# Antibody mutations against a methyltransferase DNA-binding domain protein

The target is a methylated-DNA-[protein]-cysteine S-methyltransferase DNA binding domain-containing protein.

Target sequence: MRADAAWLRRAVAAVVALVPPGRVVSYGDVAELLGVGPRQVGAIMAAGPEPGAAQLPWWRVTNAAGTLPVHLLDEAVAHWRAEGTTLRRDNRGVAIRTRRADLPALADAAEAMLGPLPGGTGLHRTDGSNT

Starting antibody Fv, with VH and VL each numbered sequentially: VH: EVQLVQSGPELKKPGASVKVSCKASGYTFSSRGINWVRQAPGQGLEWMGWIHTTFGQTTYADDFKGRFVFSLDTSVSTAYLQISSLKAEDTAVYYCERRRFPGNWGQGTLVTVSS VL: DIQVTQSPSSLSASVGDRVTITCITSTDVEDYLNWYQQKPGKVPKLLISGASTLQPGVPSRFSGSGSGTDFTLTISSLQPEDVATYYCLQYIDLPFTFGQGTKVEIK

Predicted structure:
Amino acid sequence: MRADAAWLRRAVAAVVALVPPGRVVSYGDVAELLGVGPRQVGAIMAAGPEPGAAQLPWWRVTNAAGTLPVHLLDEAVAHWRAEGTTLRRDNRGVAIRTRRADLPALADAAEAMLGPLPGGTGLHRTDGSNT
Amino acid sequence: EVQLVQSGPELKKPGASVKVSCKASGYTFSSRGINWVRQAPGQGLEWMGWIHTTFGQTTYADDFKGRFVFSLDTSVSTAYLQISSLKAEDTAVYYCERRRFPGNWGQGTLVTVSS
Amino acid sequence: DIQVTQSPSSLSASVGDRVTITCITSTDVEDYLNWYQQKPGKVPKLLISGASTLQPGVPSRFSGSGSGTDFTLTISSLQPEDVATYYCLQYIDLPFTFGQGTKVEIK
């Protein structure tokens, strides 16, 4: 049993959907949470939601500097302002150091929604909440 | 203060096994992955792989698939590296590391495999 | 796997010299590249993350530049305490990979 591309797309979507308004995570944060590389997360985000699925709050997922590709930036700034997300001084990104989502809480919510990763070589899950 | 404290040096014979521990403190263990890095004497750093502390997912670099096993005990915030069927070329310092912040390397565990 | 090639493998320079170390990756890693310093007998220390972000407590004589496949670590004025081996690491895709290292010594 193994994780597949369809599962990973759903997992990224679930994590992103759980990021609260006014908070952000980096591609690296999502990648670390799900045990994949940042490029995979970026590719999934760029592909967008499956047909018929709800749009994701894509502006809540940024690079490590708290910004996005230039062609998305005008729309993202509108979303950030609407949500009260603190912008960087240059107004070209979010203040990610202060607006990062609570990653432990996000991990717990994602696990509750997704369950453990599909079985595979070396996959283990230890239920050690608050230990 | 974030700390990763590893178990002490090991001297083993070929064919034996070893289990290196890496105890984390000063942060929420379940929210971060632990990387393992090898450094043979006089050599560079090798990324061995990663274990995810929330989902328990492991990734091994190709050279470390098989005899090298990562595991967790989240009740004591500890990651483990087990090496079975030890060979002389396994002689190295083994580091645990939490990426993204300075000072998040363990002090290293020297494993010496000698007949 | 993404190959990461450092150059030079070693160098020797005088105190005050400008030192440049390069990393070239086999594929585009954007800015997902770290630089580490390992002084003799010590554990590695992160100097620069994300290609160019200087870590707290790292002297300003260190800087990183580049994106994509070509990256540079610069020490603007080499000091005696900078004797170390320097490593880059790509972390855009698993498995993550280190460069081979560059040993820096004082003449």

All structures here are modelled, and every effect on binding is a prediction drawn from them, not a measurement.

## VH G56N

With VH G56N, the modelled interface improves greatly. In CDR-H2, glycine only grazes target G122 and L123, whereas asparagine rests against L123, so having a side chain here may help. The salt bridge to target E32 also passes from VH R32 to VH R99. This mutant becomes the best design so far.

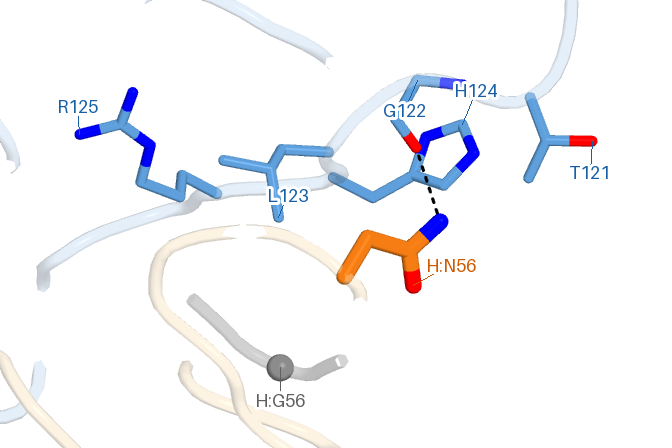
VH G56N near target G122 and L123, with the old side chain gray, the new one orange and the target blue. Only one of the repeated predictions is pictured each time, with dashes for its possible hydrogen bonds; some don't hold up in repeat predictions, and the text doesn't count them.

## VH S30N, R32N, G33A and R99G

Combining VH S30N, R32N, G33A and R99G sends computed binding up. In CDR-H1, N32 gains a hydrogen bond to target E32 and A33 brushes it, while N30 has no stable partner. G99 in CDR-H3 gives up the E32 salt bridge. The binder shifts, bringing VH T28 and S31 against target P104. No single mutation can take the credit, and all four are carried forward.

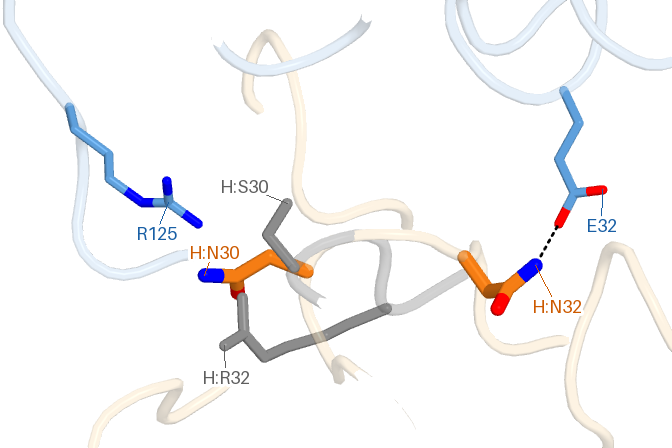
VH S30N and R32N with target E32 and R125, the old binder overlaid on the new pose.

## VL D93Y

VL D93Y is expected to hurt badly. This CDR-L3 aspartate lies against target R39 and forms a salt bridge with it. Neutral, bulky tyrosine cannot pair charges with arginine, which probably explains why the mutant has no reliable binding pose. D93 stays.

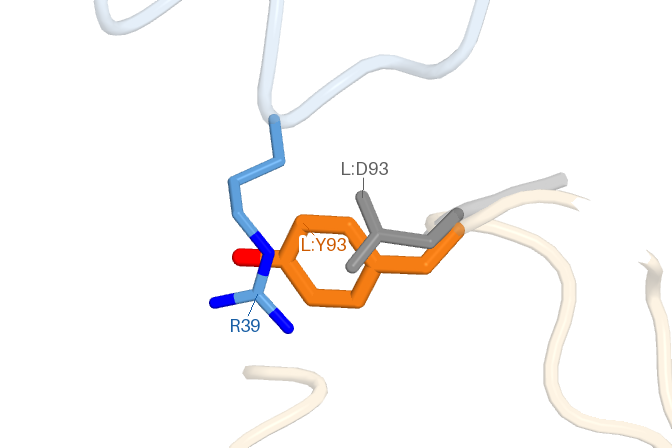
VL D93Y beside target R39, overlaid on the earlier pose.

## VH N30V, Q57D, G99N and VL D93R

The mutant with VH N30V, Q57D, G99N and VL D93R comes out far behind in the prediction and is dropped. It cannot be placed with confidence. The replaced VH residues touch the target lightly at most, so the likeliest culprit is D93R, which sets a positive charge opposite target R39.

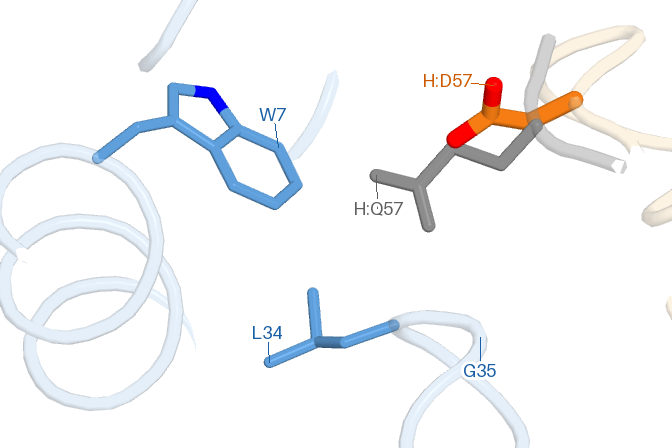
VH Q57D near target W7, L34 and G35, overlaid on the earlier pose.

## VH N30E, N32P, F55Y and VL D93Y

With VH N30E, N32P, F55Y and VL D93Y, the modelled interface deteriorates sharply, leaving no dependable pose. Proline cannot make N32's hydrogen bond to target E32, and tyrosine adds a hydroxyl where F55 nestles among target W7, L34, A110, E111 and L114. But D93Y is very damaging alone, so the others cannot be judged. None is kept.

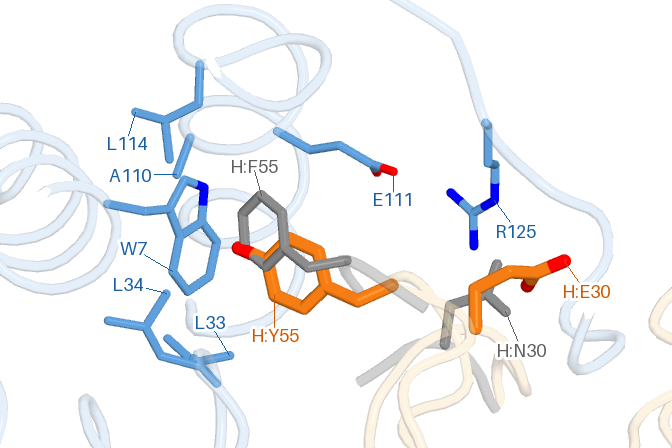
VH F55Y and N30E with target W7, L34, L114 and R125, overlaid on the earlier pose.

## VH Q57R, R100L and VL I92L, L94S

Computed binding goes far down for VH Q57R and R100L with VL I92L and L94S, and the set is discarded. Leucine cannot keep VH R100's salt bridge to target D29, and serine offers less nonpolar surface than VL L94 does to target V36. With the pose uncertain, the cause remains open.

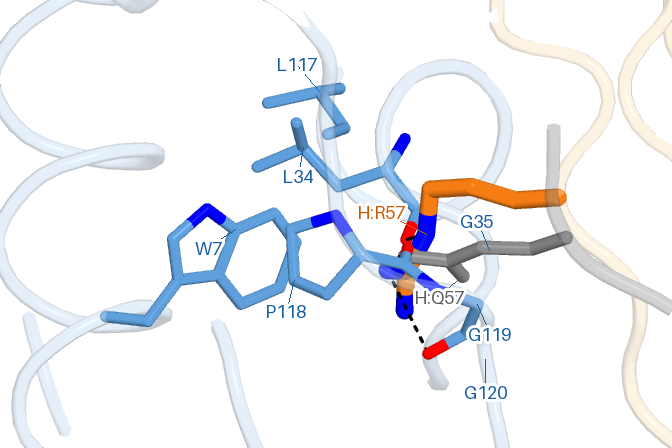
VH Q57R near target W7, L34, G35 and L117.

## VL Y32R

VL Y32R falls far behind the best design so far in the prediction. Both residues at this CDR-L1 position contact target P38, but the binder shifts. An aromatic ring probably suits proline better than a flexible, charged chain does, especially near target R39. Tyrosine is retained.

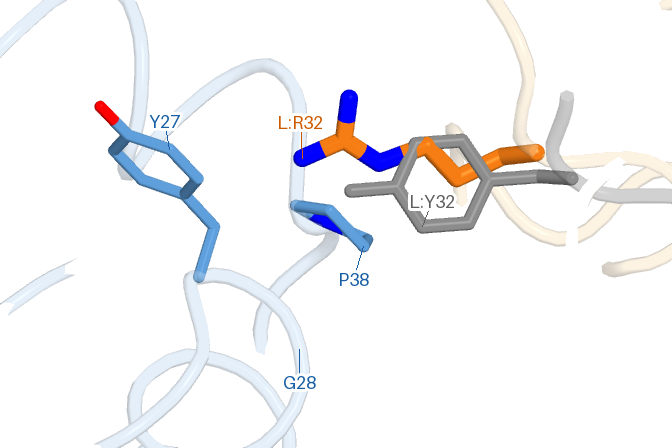
VL Y32R with target Y27, G28 and P38.

## VH N56V

VH N56V leaves computed binding about level. In the best design so far, N56 has no steady partner, and valine's packing against target L123 brings no clear gain. The position seems to accept either a polar or a nonpolar small side chain. Asparagine stays.

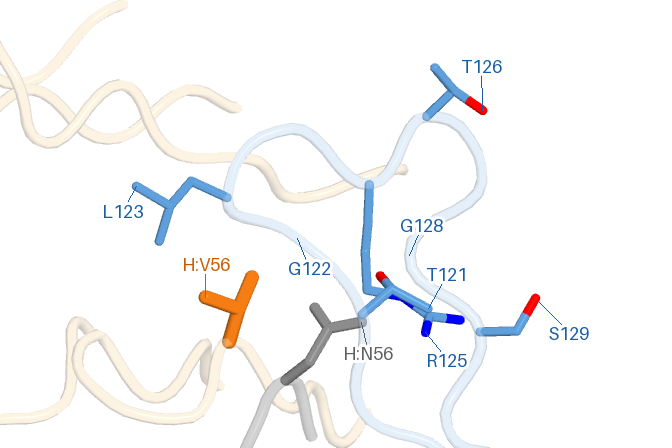
VH N56V near target G122, L123 and R125.

## VH N32A, A33K, T58N and VL I92Q

Together, VH N32A, A33K, T58N and VL I92Q are expected to hurt severely, and they are set aside. No convincing pose emerges. Alanine removes N32's hydrogen bond to target E32, and lysine may be too long for the space at VH 33, though neither effect is isolated.

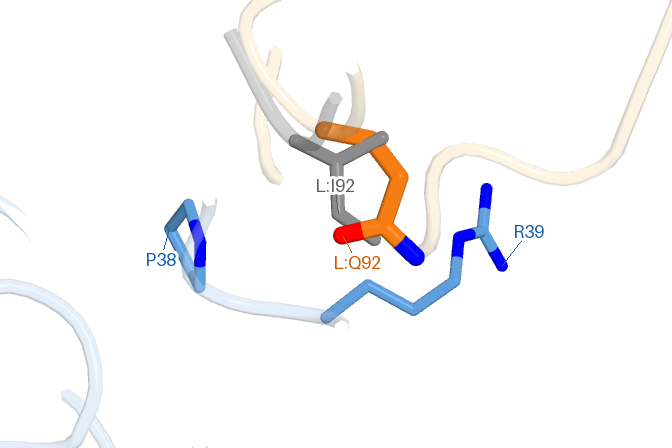
VL I92Q beside target P38 and R39, overlaid on the earlier pose.

## VH I51L

The modelled interface deteriorates with VH I51L, so isoleucine remains. Neither residue holds a steady target contact, yet the binder shifts and VL P56 meets target R97. The contacts do not explain the loss.

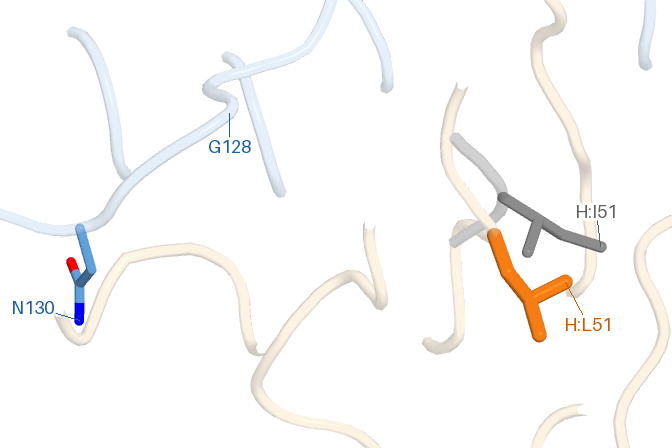
VH I51L with target G128 and N130.

## VH Q57F and VL Y91W, I92Q, D93E

VH Q57F with VL Y91W, I92Q and D93E comes out behind in the prediction. Locally, the contacts look attractive: F57 settles against target W7, L34, G35 and L117, W91 against P38, and Q92 adds a hydrogen bond to the R39 backbone. E93 preserves the salt bridge. The pose shifts, however, and these contacts do not account for the decline. The mutant is dropped.

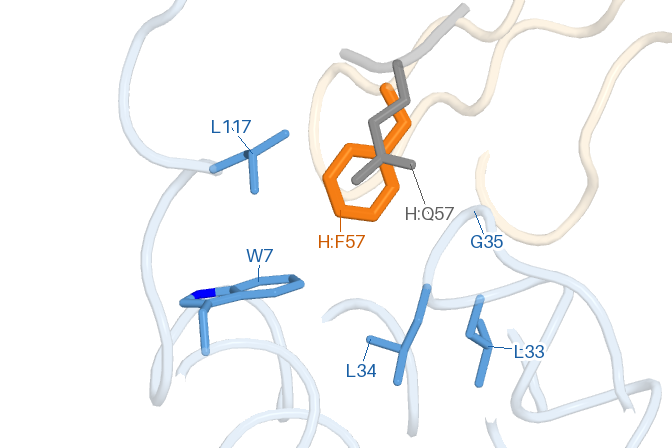
VH Q57F among target W7, L34, G35 and L117.

## VH R100M

Computed binding goes up strongly with VH R100M. This CDR-H3 arginine forms a salt bridge with target D29 and contacts E32. Methionine loses the bridge, keeps the backbone hydrogen bond to E32, and packs against target G28, E32 and P38. As the binder shifts, VH N32 and H52 close on E32, and the VH F55 backbone bonds to target E111.

The site appears to reward flexible, uncharged packing over charge pairing. The target's own R100, close by in the starting model, may also disfavor arginine. This mutant is now the best design so far.

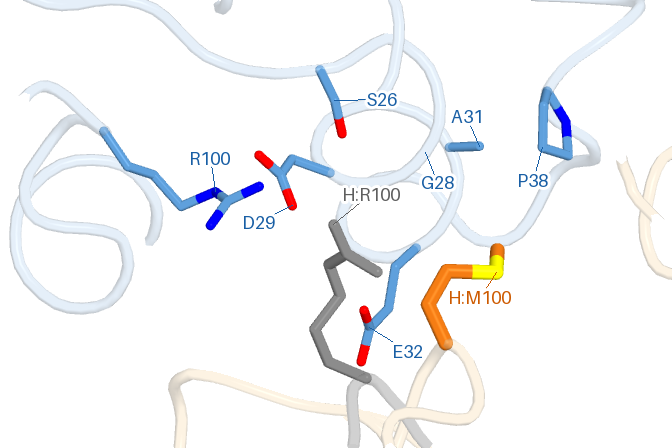
VH R100M with target G28, D29, E32, P38 and R100.

## VH T54S, T58L and VL V29K, L94F

VH T54S and T58L with VL V29K and L94F make the modelled interface deteriorate markedly. Serine loses T54's packing on target L33 and A107, and K29 brings positive charge near target R39. F94 reaches target G37 as well as V36, but VH M100 loses its hydrogen bond to E32. Several of these changes could contribute, and the mutations are not kept.

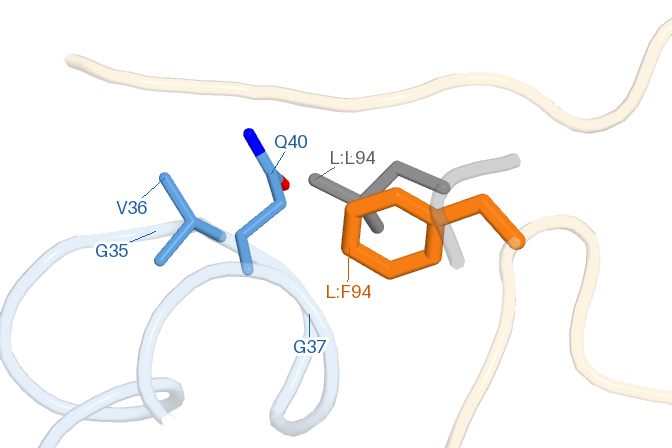
VL L94F near target G35, V36 and G37.

## VH N30F

VH N30F is expected to hurt. In the best design so far, N30 touches target P104 and hydrogen-bonds to D108. Phenylalanine covers P104, A107 and D108 but cannot make that bond, and the bond from VH F55 to target E111 also disappears. Polar pairing seems to outweigh added bulk, and N30 stays.

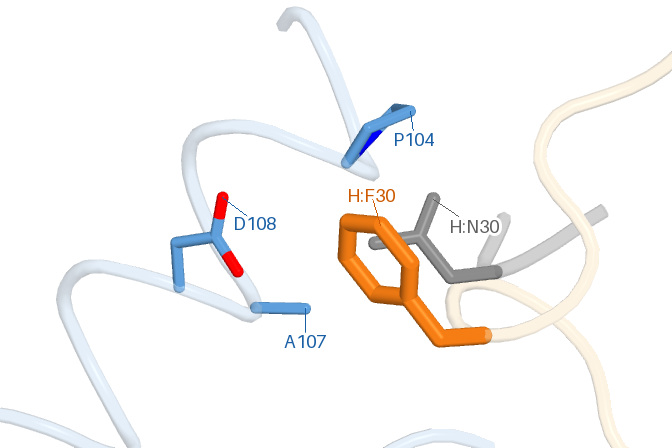
VH N30F against target P104, A107 and D108.

## VH A33Y, Q57M and VL T27E, V29L

For VH A33Y and Q57M with VL T27E and V29L, computed binding goes down steeply and no reliable pose is found. A33 now sits against target E32, so tyrosine may crowd it, as lysine may have done. Neither substitution is tested alone. This set is discarded.

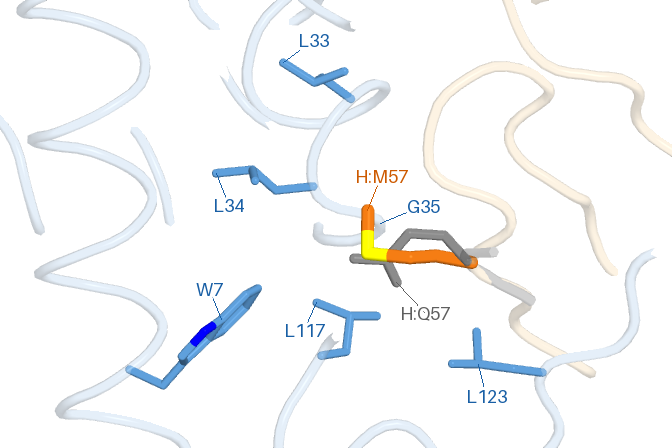
VH Q57M near target W7, L34 and L117, overlaid on the earlier pose.

## VL L94Y

VL L94Y finishes far behind in the prediction, without a trustworthy pose. Leucine makes a nonpolar contact with target V36, and a larger, rigid ring may not fit this spot well. The poor result of the mutant containing L94F is consistent with that reading. Leucine is retained.

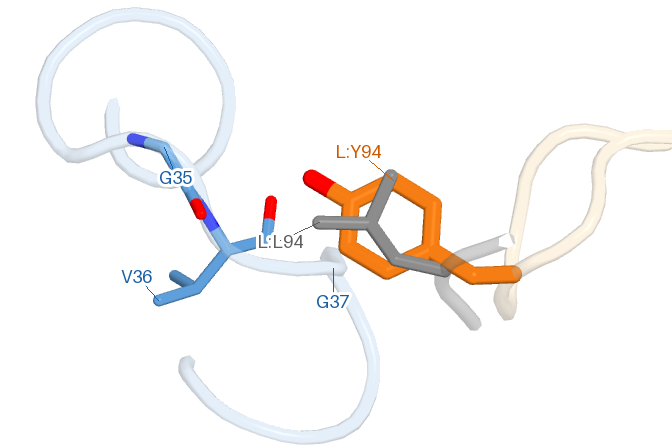
VL L94Y with target G35, V36 and G37.

## VH G99R and VL D28E, Y32F, D93Y

VH G99R with VL D28E, Y32F and D93Y is expected to hurt greatly and is not adopted. The binder again cannot be placed reliably. D93Y removes the charge partner of target R39 and could explain the result alone, so little is learned about the other mutations.

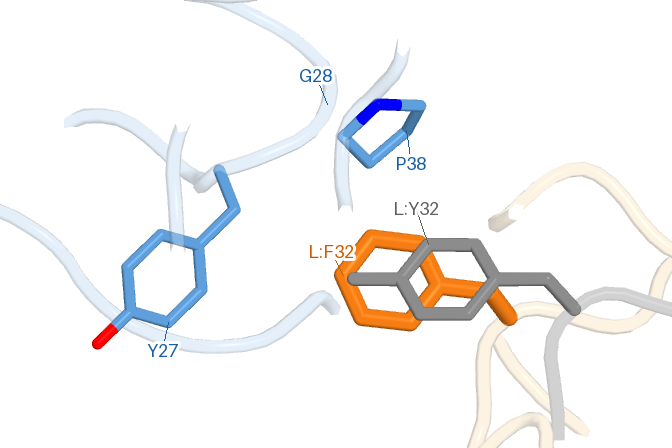
VL Y32F with target Y27, G28 and P38.

## The resulting design

The best design overall carries VH S30N, R32N, G33A, G56N, R99G and R100M, with VL unchanged. It comes out far ahead of the start in the prediction, with a confidently modelled interface.

Final sequences: VH: EVQLVQSGPELKKPGASVKVSCKASGYTFNSNAINWVRQAPGQGLEWMGWIHTTFNQTTYADDFKGRFVFSLDTSVSTAYLQISSLKAEDTAVYYCERGMFPGNWGQGTLVTVSS VL: DIQVTQSPSSLSASVGDRVTITCITSTDVEDYLNWYQQKPGKVPKLLISGASTLQPGVPSRFSGSGSGTDFTLTISSLQPEDVATYYCLQYIDLPFTFGQGTKVEIK

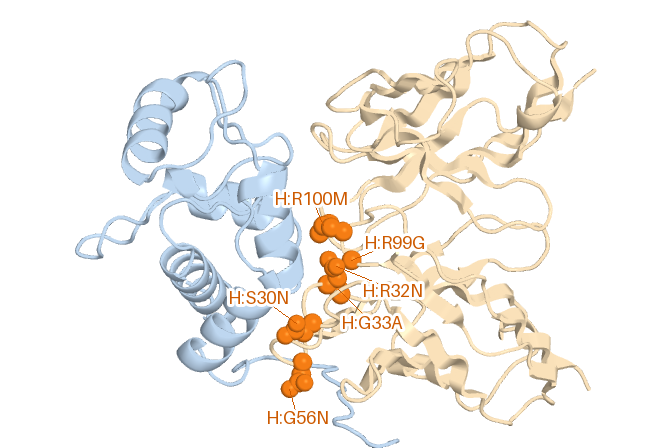
The final complex, with the target pale blue, the binder pale orange and the mutated side chains as orange spheres.

## What this target wants from a binder

Around target G28, E32 and P38, the predictions favor flexible, uncharged methionine over arginine at VH 100. The best design also surrounds E32 with VH N32, A33, W50 and H52, using hydrogen bonds and packing without a salt bridge.

In CDR-H2, T54 and aromatic F55 cover the largely nonpolar patch of target L33, L34, A107, L114 and L117, although neither is tested alone. A small side chain is preferred to glycine at VH 56, near target L123. VH 30 does better with a hydrogen-bond donor for target D108 than with a ring.

On VL, the predictions favor an acidic residue at 93 for target R39, tyrosine at 32 for P38, and leucine at 94 for V36. VL D28 and I92 also hold R39 through backbone hydrogen bonds.

The models argue against removing the VL 93 charge, placing positive residues near target R39, putting an aromatic ring at VL 94, and swapping VH I51 for leucine. Extra contacts alone do not ensure better predicted binding.